The target is a bacterial protein containing a HicB-like antitoxin domain.

Target sequence: MKYEMIIYWSEDDQAFIVEVPDLPGCISDGATYEEAVRNAQEAMAAWIEVARELGREIPQPTTRLLSA

Starting nanobody, numbered sequentially along the chain: EVQLVESGGGVVQPGRSLRLSCAASGFSISDDSMHWVRQAPGKGLEWIGNIGEDGSTFYNPSLKSLVTISRDDSTNTLYLQMNSLRAEDTAIYYCARLVEDPSEEYDVDGFQTSWGKGTLVTVSS

Predicted structure:
Amino acid sequence: MKYEMIIYWSEDDQAFIVEVPDLPGCISDGATYEEAVRNAQEAMAAWIEVARELGREIPQPTTRLLSA
Amino acid sequence: EVQLVESGGGVVQPGRSLRLSCAASGFSISDDSMHWVRQAPGKGLEWIGNIGEDGSTFYNPSLKSLVTISRDDSTNTLYLQMNSLRAEDTAIYYCARLVEDPSEEYDVDGFQTSWGKGTLVTVSS
């Protein structure tokens, strides 16, 4: 599954923040873009696995189309 | 066989601190990324943070000031230190092991996961 990530710099946290809109509560950070994305991928995997084991519905990724 | 057993949960008063443990067996805790996730009653899941094989830690920004993740390689144990506990921190806390599958594309399906059964923390006066 391929989930959307929203990456932004937080002045308060002094870190890049990655939010996963389709997975509530799945938010990570990192000192660089690369670290933040790597951590988000791991956070998503951990979030999804626990959700599966608890019998919770796994949200489907939102599909976006490019504007021409 | 890989096993993860969480412990240290219980009933604590608001404002107190608590350290959770996750005893690992079947693998070396320093070889993989280890994670904490929690499930509050009647609410969604929340990723707390991780500690990577190199010892680097990363946290959910909303929890970063309240938690610290560490590990002890000699006892093969993962820890979650929680401070200034609040009623909203009441949850079942799970530890998880993530192993990258080098033959998979880099996405969530590229990880193998193991996780424990959880330990309940109740913050109540």
């Amino acid at each position: 599954m391929k989930y959307e990530m929203i990456i932004y710099w937080s002045e308060d946290d002094q870190a890049f923040i990655v939010e996963v809109p389709d997975l509530p509560g799945c938010i990570s950070d990192g000192a660089t873009y690369e670290e933040a994305v790597r951590n988000a991928q791991e956070a998503m995997a951990a979030w999804i696995e626990v959700a599966r084991e608890l019998g919770r519905e796994i949200p489907q990724p939102t599909t976006r189309l490019l504007s021409a | 066989e890989v096993q993860l057993v969480e412990s240290g949960g219980g009933v604590v008063q608001p404002g107190r601190s608590l350290r959770l443990s996750c005893a690992a067996s079947g693998f070396s805790i320093s070889d993989d990324s280890m994670h904490w996730v929690r499930q509050a009653p009647g609410k969604g899941l929340e990723w707390i943070g991780n500690i990577g094989e190199d010892g680097s830690t990363f946290y959910n920004p909303s929890l970063k000031s309240l938690v610290t993740i560490s590990r002890d390689d000699s006892t093969n144990t993962l820890y979650l230190q929680m401070n200034s506990l609040r009623a909203e921190d009441t949850a079942i806390y799970y530890c998880a092991r993530l192993v990258e599958d080098p033959s998979e594309e880099y996405d969530v399906d590229g990880f193998q996961t193991s996780w424990g059964k959880g330990t309940l923390v109740t913050v109540s006066s």

Every structure and outcome here comes from a computer prediction, and none has been measured in the laboratory.

We begin with V108P in the binder's CDR3, where valine rests against target M1, M44 and I48. By the model, this design is about as likely to bind as the start, which remains the baseline. Proline only grazes target M1 and I48, while binder D109 gains a salt bridge to target R52, which may offset the lost packing.

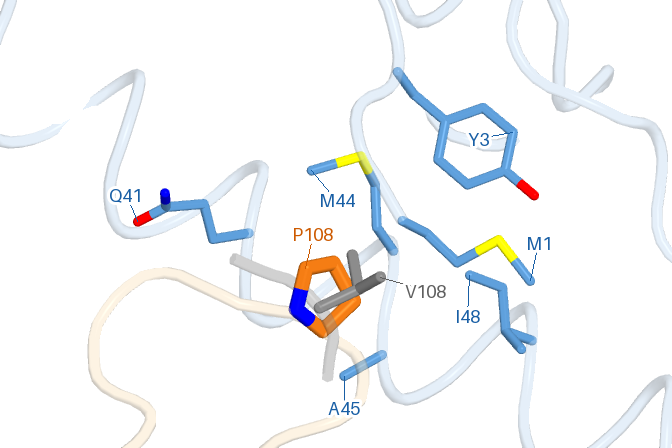
V108P near target M1, M44 and I48, with the old side chain gray, the new one orange and target residues blue. Dashes in these pictures mark polar contacts in a single prediction; the text goes by what most predictions agree on, which may be fewer bonds.

The next design pairs V108H, at that same nonpolar patch, with H35K in CDR1. Binder H35 hydrogen-bonds to target E42 and touches A46. The result is a far poorer predicted binder, with no reliable placement on the target. Lysine might seem a natural partner for glutamate, but a charge also needs room and suitable geometry. Either mutation could be responsible.

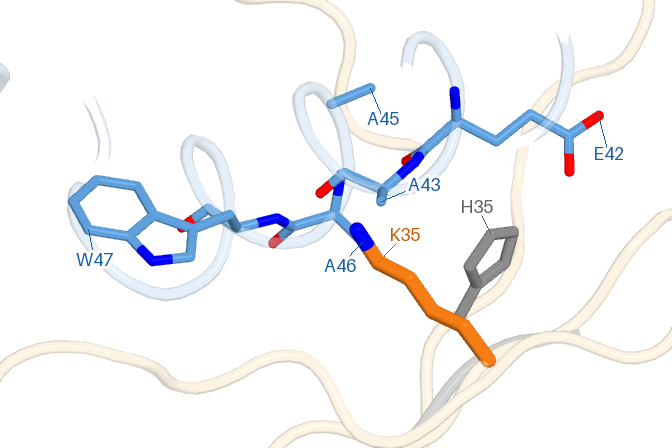
H35K laid onto the baseline pose, near target E42, A43 and A46.

S33N, N50D and D109S change three hydrogen-bonding residues together. Binder S33 and N50 both bond to target E42, and binder D109 bonds to the backbone of target M1. The model finds this design much less likely to bind and cannot settle on a pose. One plausible cause is that D50 replaces a hydrogen-bond donor with a negative charge beside the target's glutamate.

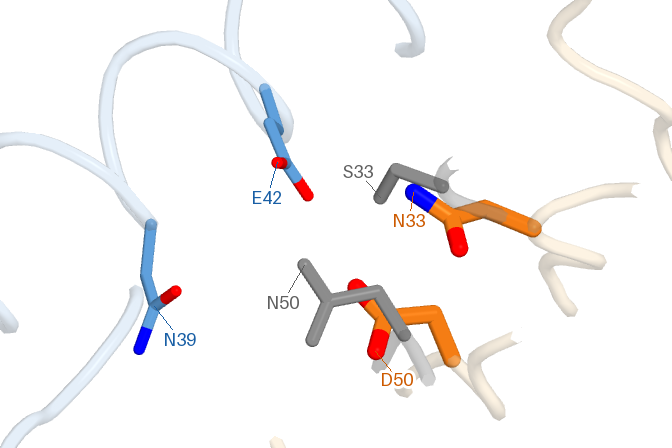
N50D and S33N beside target N39 and E42.

Now combine S33M with F111L. The serine bonds to target E42, while the CDR3 phenylalanine lies along target Q41, E42 and A45. Predicted binding is far poorer, and the complex is too uncertain to read contacts from. Methionine cannot replace the serine's hydroxyl, though its effect is not separated from that of the leucine.

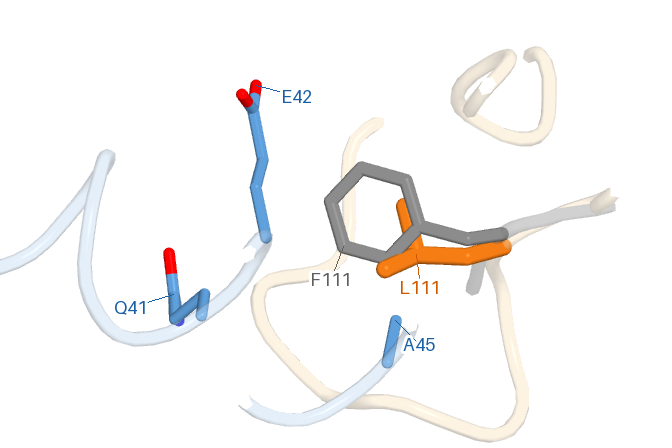
F111L beside target Q41, E42 and A45.

S33L alone replaces the same hydrogen-bond partner of target E42. This single mutation makes the nanobody much less likely to bind, by the model. No dependable pose emerges, but we can infer that position 33 needs a small side chain, a hydroxyl, or both.

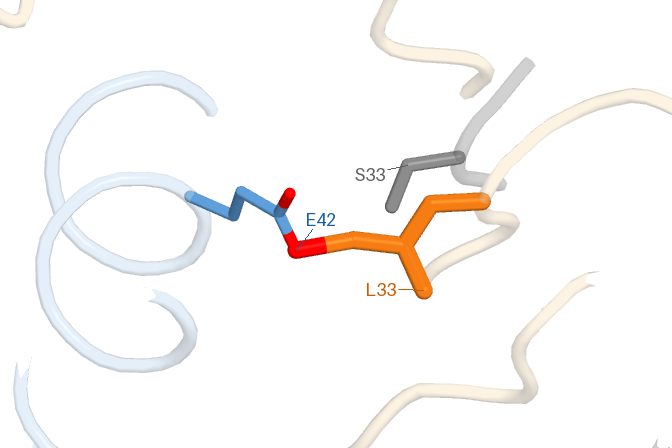
S33L next to target E42.

H35Y and D107Y alter the histidine that bonds to target E42 and the CDR3 aspartate that forms a salt bridge with target K2. Together they give a much poorer predicted binder, whose position on the target is unresolved. Tyrosine may be too large at 35, and at 107 it lacks the charge for a salt bridge.

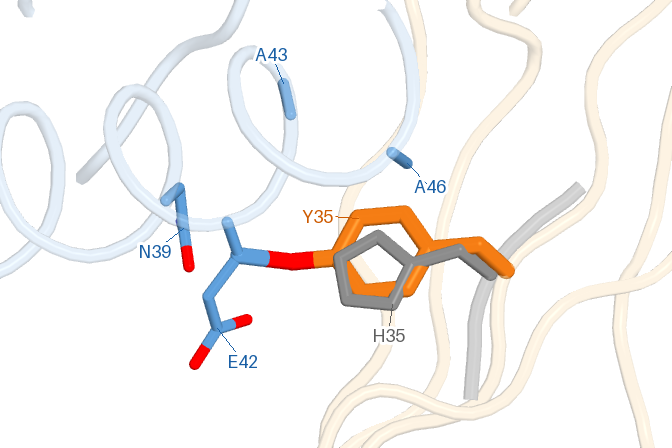
H35Y among target N39, E42, A43 and A46.

L98A shortens a CDR3 leucine that touches target E42 and A46. The modelled likelihood of binding hardly moves, and the baseline stays. Alanine makes no lasting contact and binder H35 loses its bond to target E42, but binder Y106, T113 and W115 pick up contacts with target Q41, A45 and E49, respectively. The gains and losses may roughly cancel.

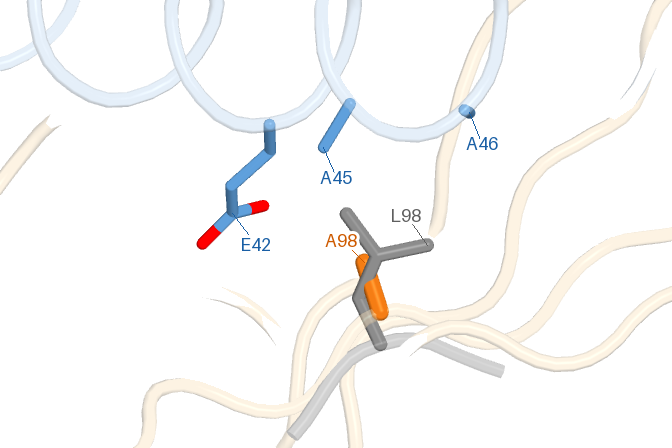
L98A near target E42, A45 and A46.

Another design joins H35Y, beside target E42, to Y59K in CDR2, where tyrosine only brushes target S28 and D29. Binding is far less likely, by the model, and the pose cannot be trusted. Both designs containing Y35 fare badly, which suggests crowding against the target helix, although neither tests it alone.

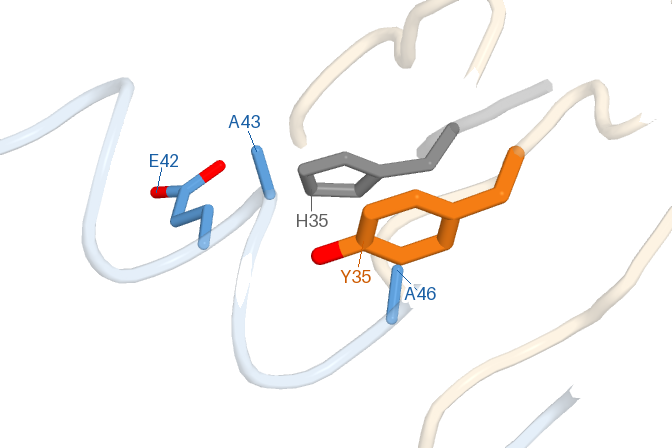
H35Y facing target E42, A43 and A46.

L98F, F111L and T113R all fall in CDR3. Binder L98 touches target E42 and A46, binder F111 covers target Q41, E42 and A45, and binder T113 hydrogen-bonds to target E49. This is a poorer predicted binder than the baseline. Its pose is uncertain, so we cannot tell whether arginine reaches the glutamate or which mutation does the harm.

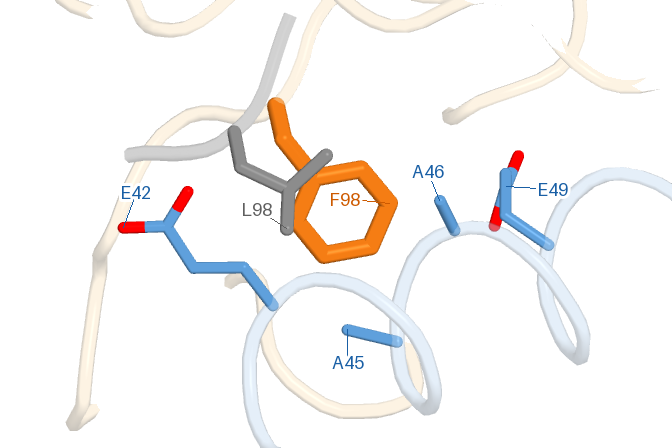
L98F beside target E42, A45, A46 and E49.

Consider N50S, Y59P and Y106S. Binder N50 bonds to target E42, while the tyrosines make glancing contacts, Y59 with target S28 and D29, and Y106 with target Q41. The model rates this design much less likely to bind and offers no convincing placement. Serine may be too short to reach the glutamate, and proline, lacking a backbone NH, may distort CDR2.

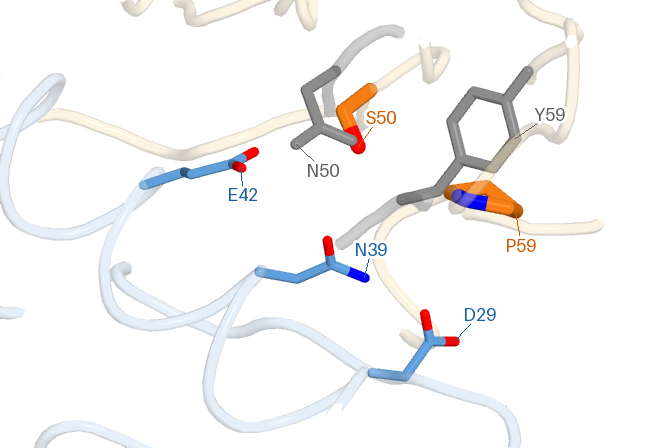
N50S and Y59P near target D29, N39 and E42.

F58Y and F111Y each add a hydroxyl to a ring. Binder F58, in CDR2, sits against target G30, E35 and N39, and binder F111 against target Q41, E42 and A45. This design is a better predicted binder and becomes the baseline. Binder Y58 hydrogen-bonds to target E35 while covering D29, G30 and N39, and binder Y111 stays on target E42 and A45. The added hydrogen bond is a plausible reason, though the two mutations are not separated.

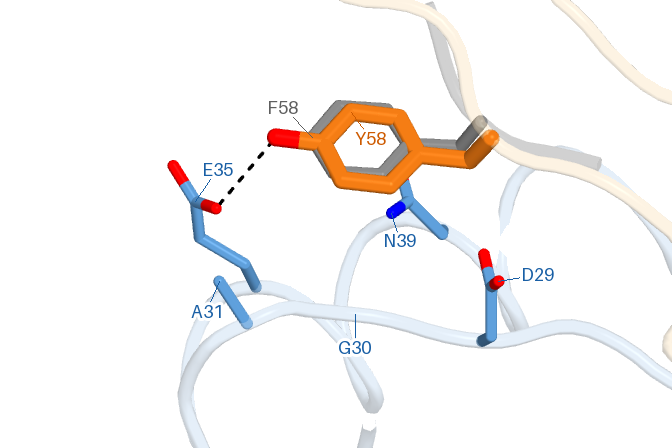
F58Y among target D29, G30, E35 and N39.

With both tyrosines carried forward, L98M and T113N change the leucine beside target E42 and the threonine beside target E49. Binding becomes far less likely, by the model. Both mutations keep the general character of the side chain, so shape may matter here, but without a reliable pose the contacts offer no explanation.

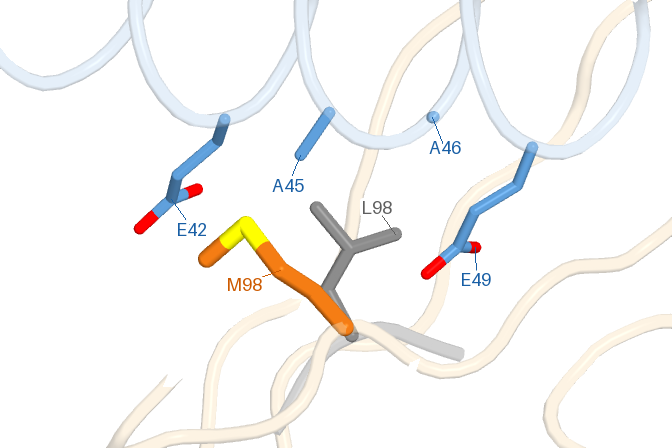
L98M near target E42, A45, A46 and E49.

Y111A removes the ring that lies on target E42 and A45. The model finds this design more likely to bind, making it the new baseline. Alanine has no consistent contact, and a few interactions elsewhere disappear, including a backbone hydrogen bond from binder Y59 to target D29. The contacts do not explain the gain, but a ring at 111 appears dispensable.

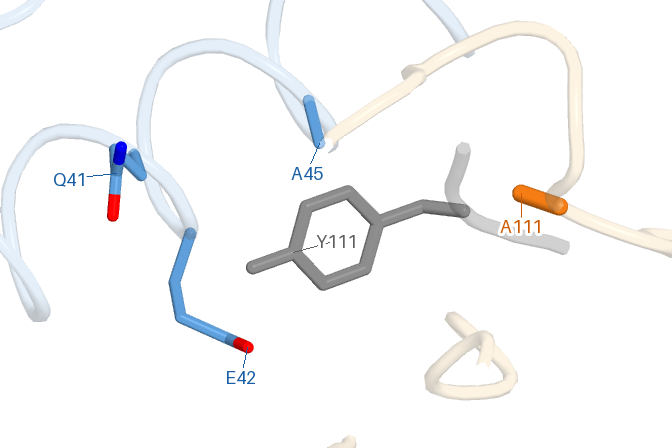
Y111A beside target Q41, E42 and A45.

V108A trims a valine that, in this baseline, only skims target A45 and R52. The outcome is a much poorer predicted binder with no settled pose. Such light contacts do not account for so large a drop. Since proline is tolerated here in the starting design, the loop may need more nonpolar bulk or conformational restraint than alanine supplies.

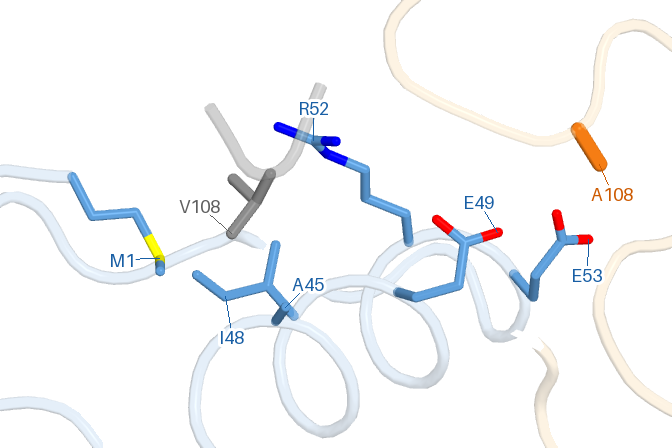
V108A laid onto the baseline pose, near target M1, A45, I48 and R52.

G52K adds a side chain in CDR2, where glycine has no regular contact with the target. By the model, this design is less likely to bind. Lysine forms a salt bridge with target E42 and a hydrogen bond to N39, but also lies close to the positive charge of target R38. Repulsion, together with the cost of taking a charge out of water, may outweigh the new bonds.

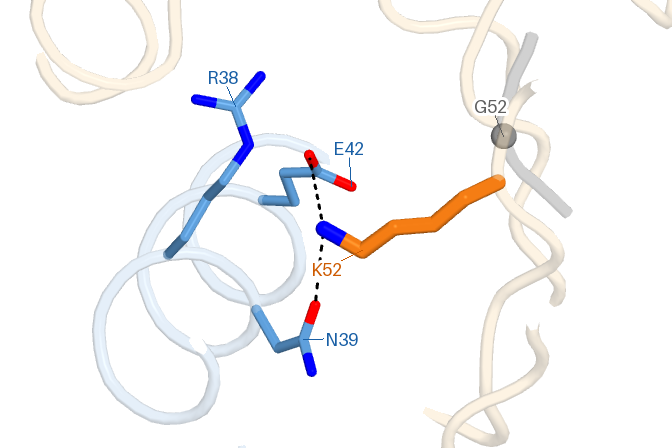
G52K near target R38, N39 and E42.

D32Y, G52H and A111Y put rings at three positions, one in each CDR, that make no sustained contact in the baseline. The result is a better predicted binder, and all three mutations are kept. Binder Y32 remains out of contact, while binder Y111 again covers target Q41, E42 and A45. Binder H52 rests against target R38 and hydrogen-bonds to N39. Nearby, binder N50 gains a bond to target N39, and binder E53 a salt bridge to target R38. A largely neutral histidine probably suits the neighboring arginine better than lysine does, although no single mutation can take the credit.

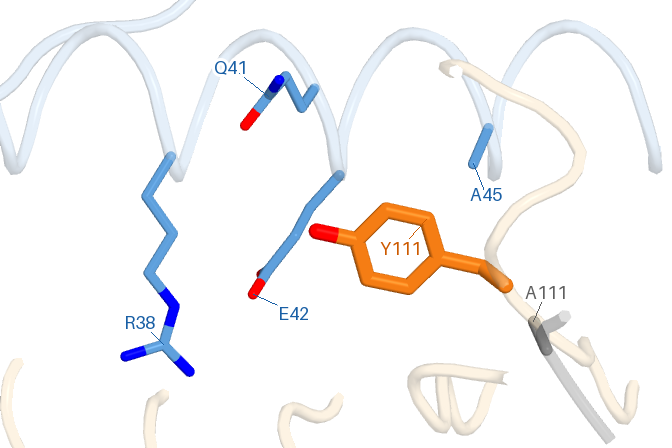
A111Y near target R38, Q41, E42 and A45, with the old binder laid onto the new pose.

Next come S33K, Y58T and L98Y. Binder S33 bonds to target E42, binder L98 touches that same glutamate, and binder Y58 spans target D29, G30, E35 and N39. This design is far less likely to bind, by the model, and its pose shifts. Lysine touches target E42 without a salt bridge, threonine reaches only target N39, and the new tyrosine meets target A45. Binder H35 and N50 lose their bonds to target E42 and N39, respectively. Added bulk around the glutamate and lost coverage at 58 may both contribute.

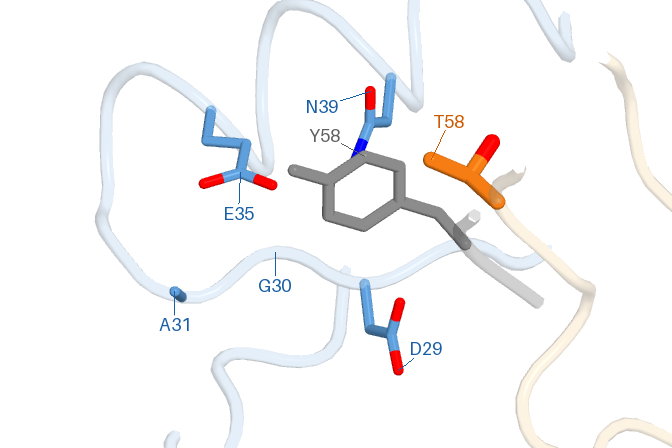
Y58T beside target D29, G30, E35 and N39.

Y58D, D107N and T113L replace the tyrosine bonded to target E35, the aspartate paired with target K2 and the threonine resting on target E49. They give a much poorer predicted binder. Binder D58 bonds to target N39 but sits near the like charge of target D29. Binder N107 loses touch with the target, while binder L113 still meets target E49. Binder H52 also loses its contacts with target R38 and N39. Charge repulsion and the missing salt bridge are both likely costs.

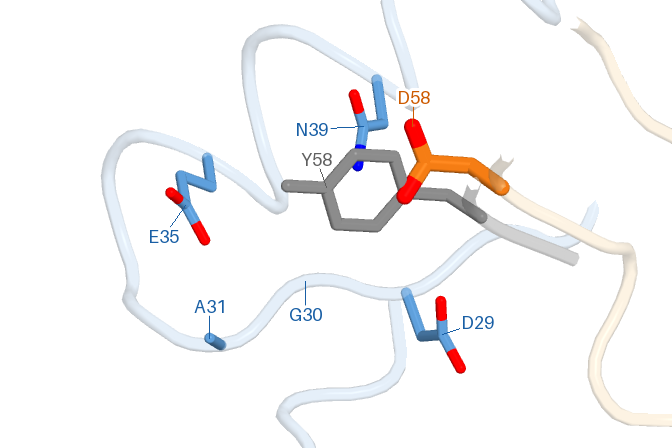
Y58D near target D29, G30, E35 and N39.

The best design overall is the baseline reached with D32Y, G52H and A111Y, which differs from the start by D32Y, G52H, F58Y and F111Y. It is a far better predicted binder than the start, though the model is only moderately confident in its interface.

Final sequence: EVQLVESGGGVVQPGRSLRLSCAASGFSISDYSMHWVRQAPGKGLEWIGNIHEDGSTYYNPSLKSLVTISRDDSTNTLYLQMNSLRAEDTAIYYCARLVEDPSEEYDVDGYQTSWGKGTLVTVSS

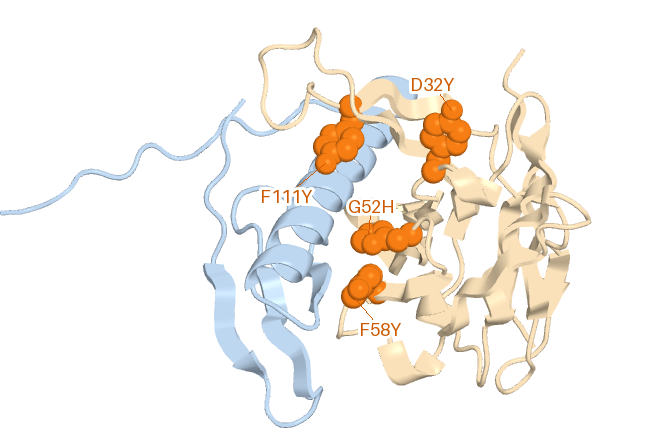
The whole final complex, with the target pale blue, the binder pale orange and side chains that differ from the start as orange spheres.

What does this target want from a binder? The predictions favor compact hydrogen-bond donors around target E42, supplied by binder S33, H35 and N50. The evidence is clearest for S33, since the other two change only alongside further mutations. In CDR2, the favored design has tyrosine at 58 to cover target D29, G30 and N39 and bond to E35, and histidine at 52 against target R38 and N39. In CDR3, it has valine at 108 on target M44 and I48, flanked by aspartates at 107 and 109 that pair with target K2 and R52. Binder position 111 accepts tyrosine or alanine, and 98 tolerates shortening, whereas every design with a longer or bulkier residue at 98 is a poorer predicted binder.

The framework also carries much of the modelled interface, although no mutation tests it. Binder L45 lies on target W47, V50 and A51, binder W47 and P61 cover target I27 and S28, and binder K64 pairs with target D29. The predictions favor building on that surface while avoiding extra bulk at binder positions 33 and 35, alanine at 108, a positive charge beside target R38, and negative charges beside target E42 or D29.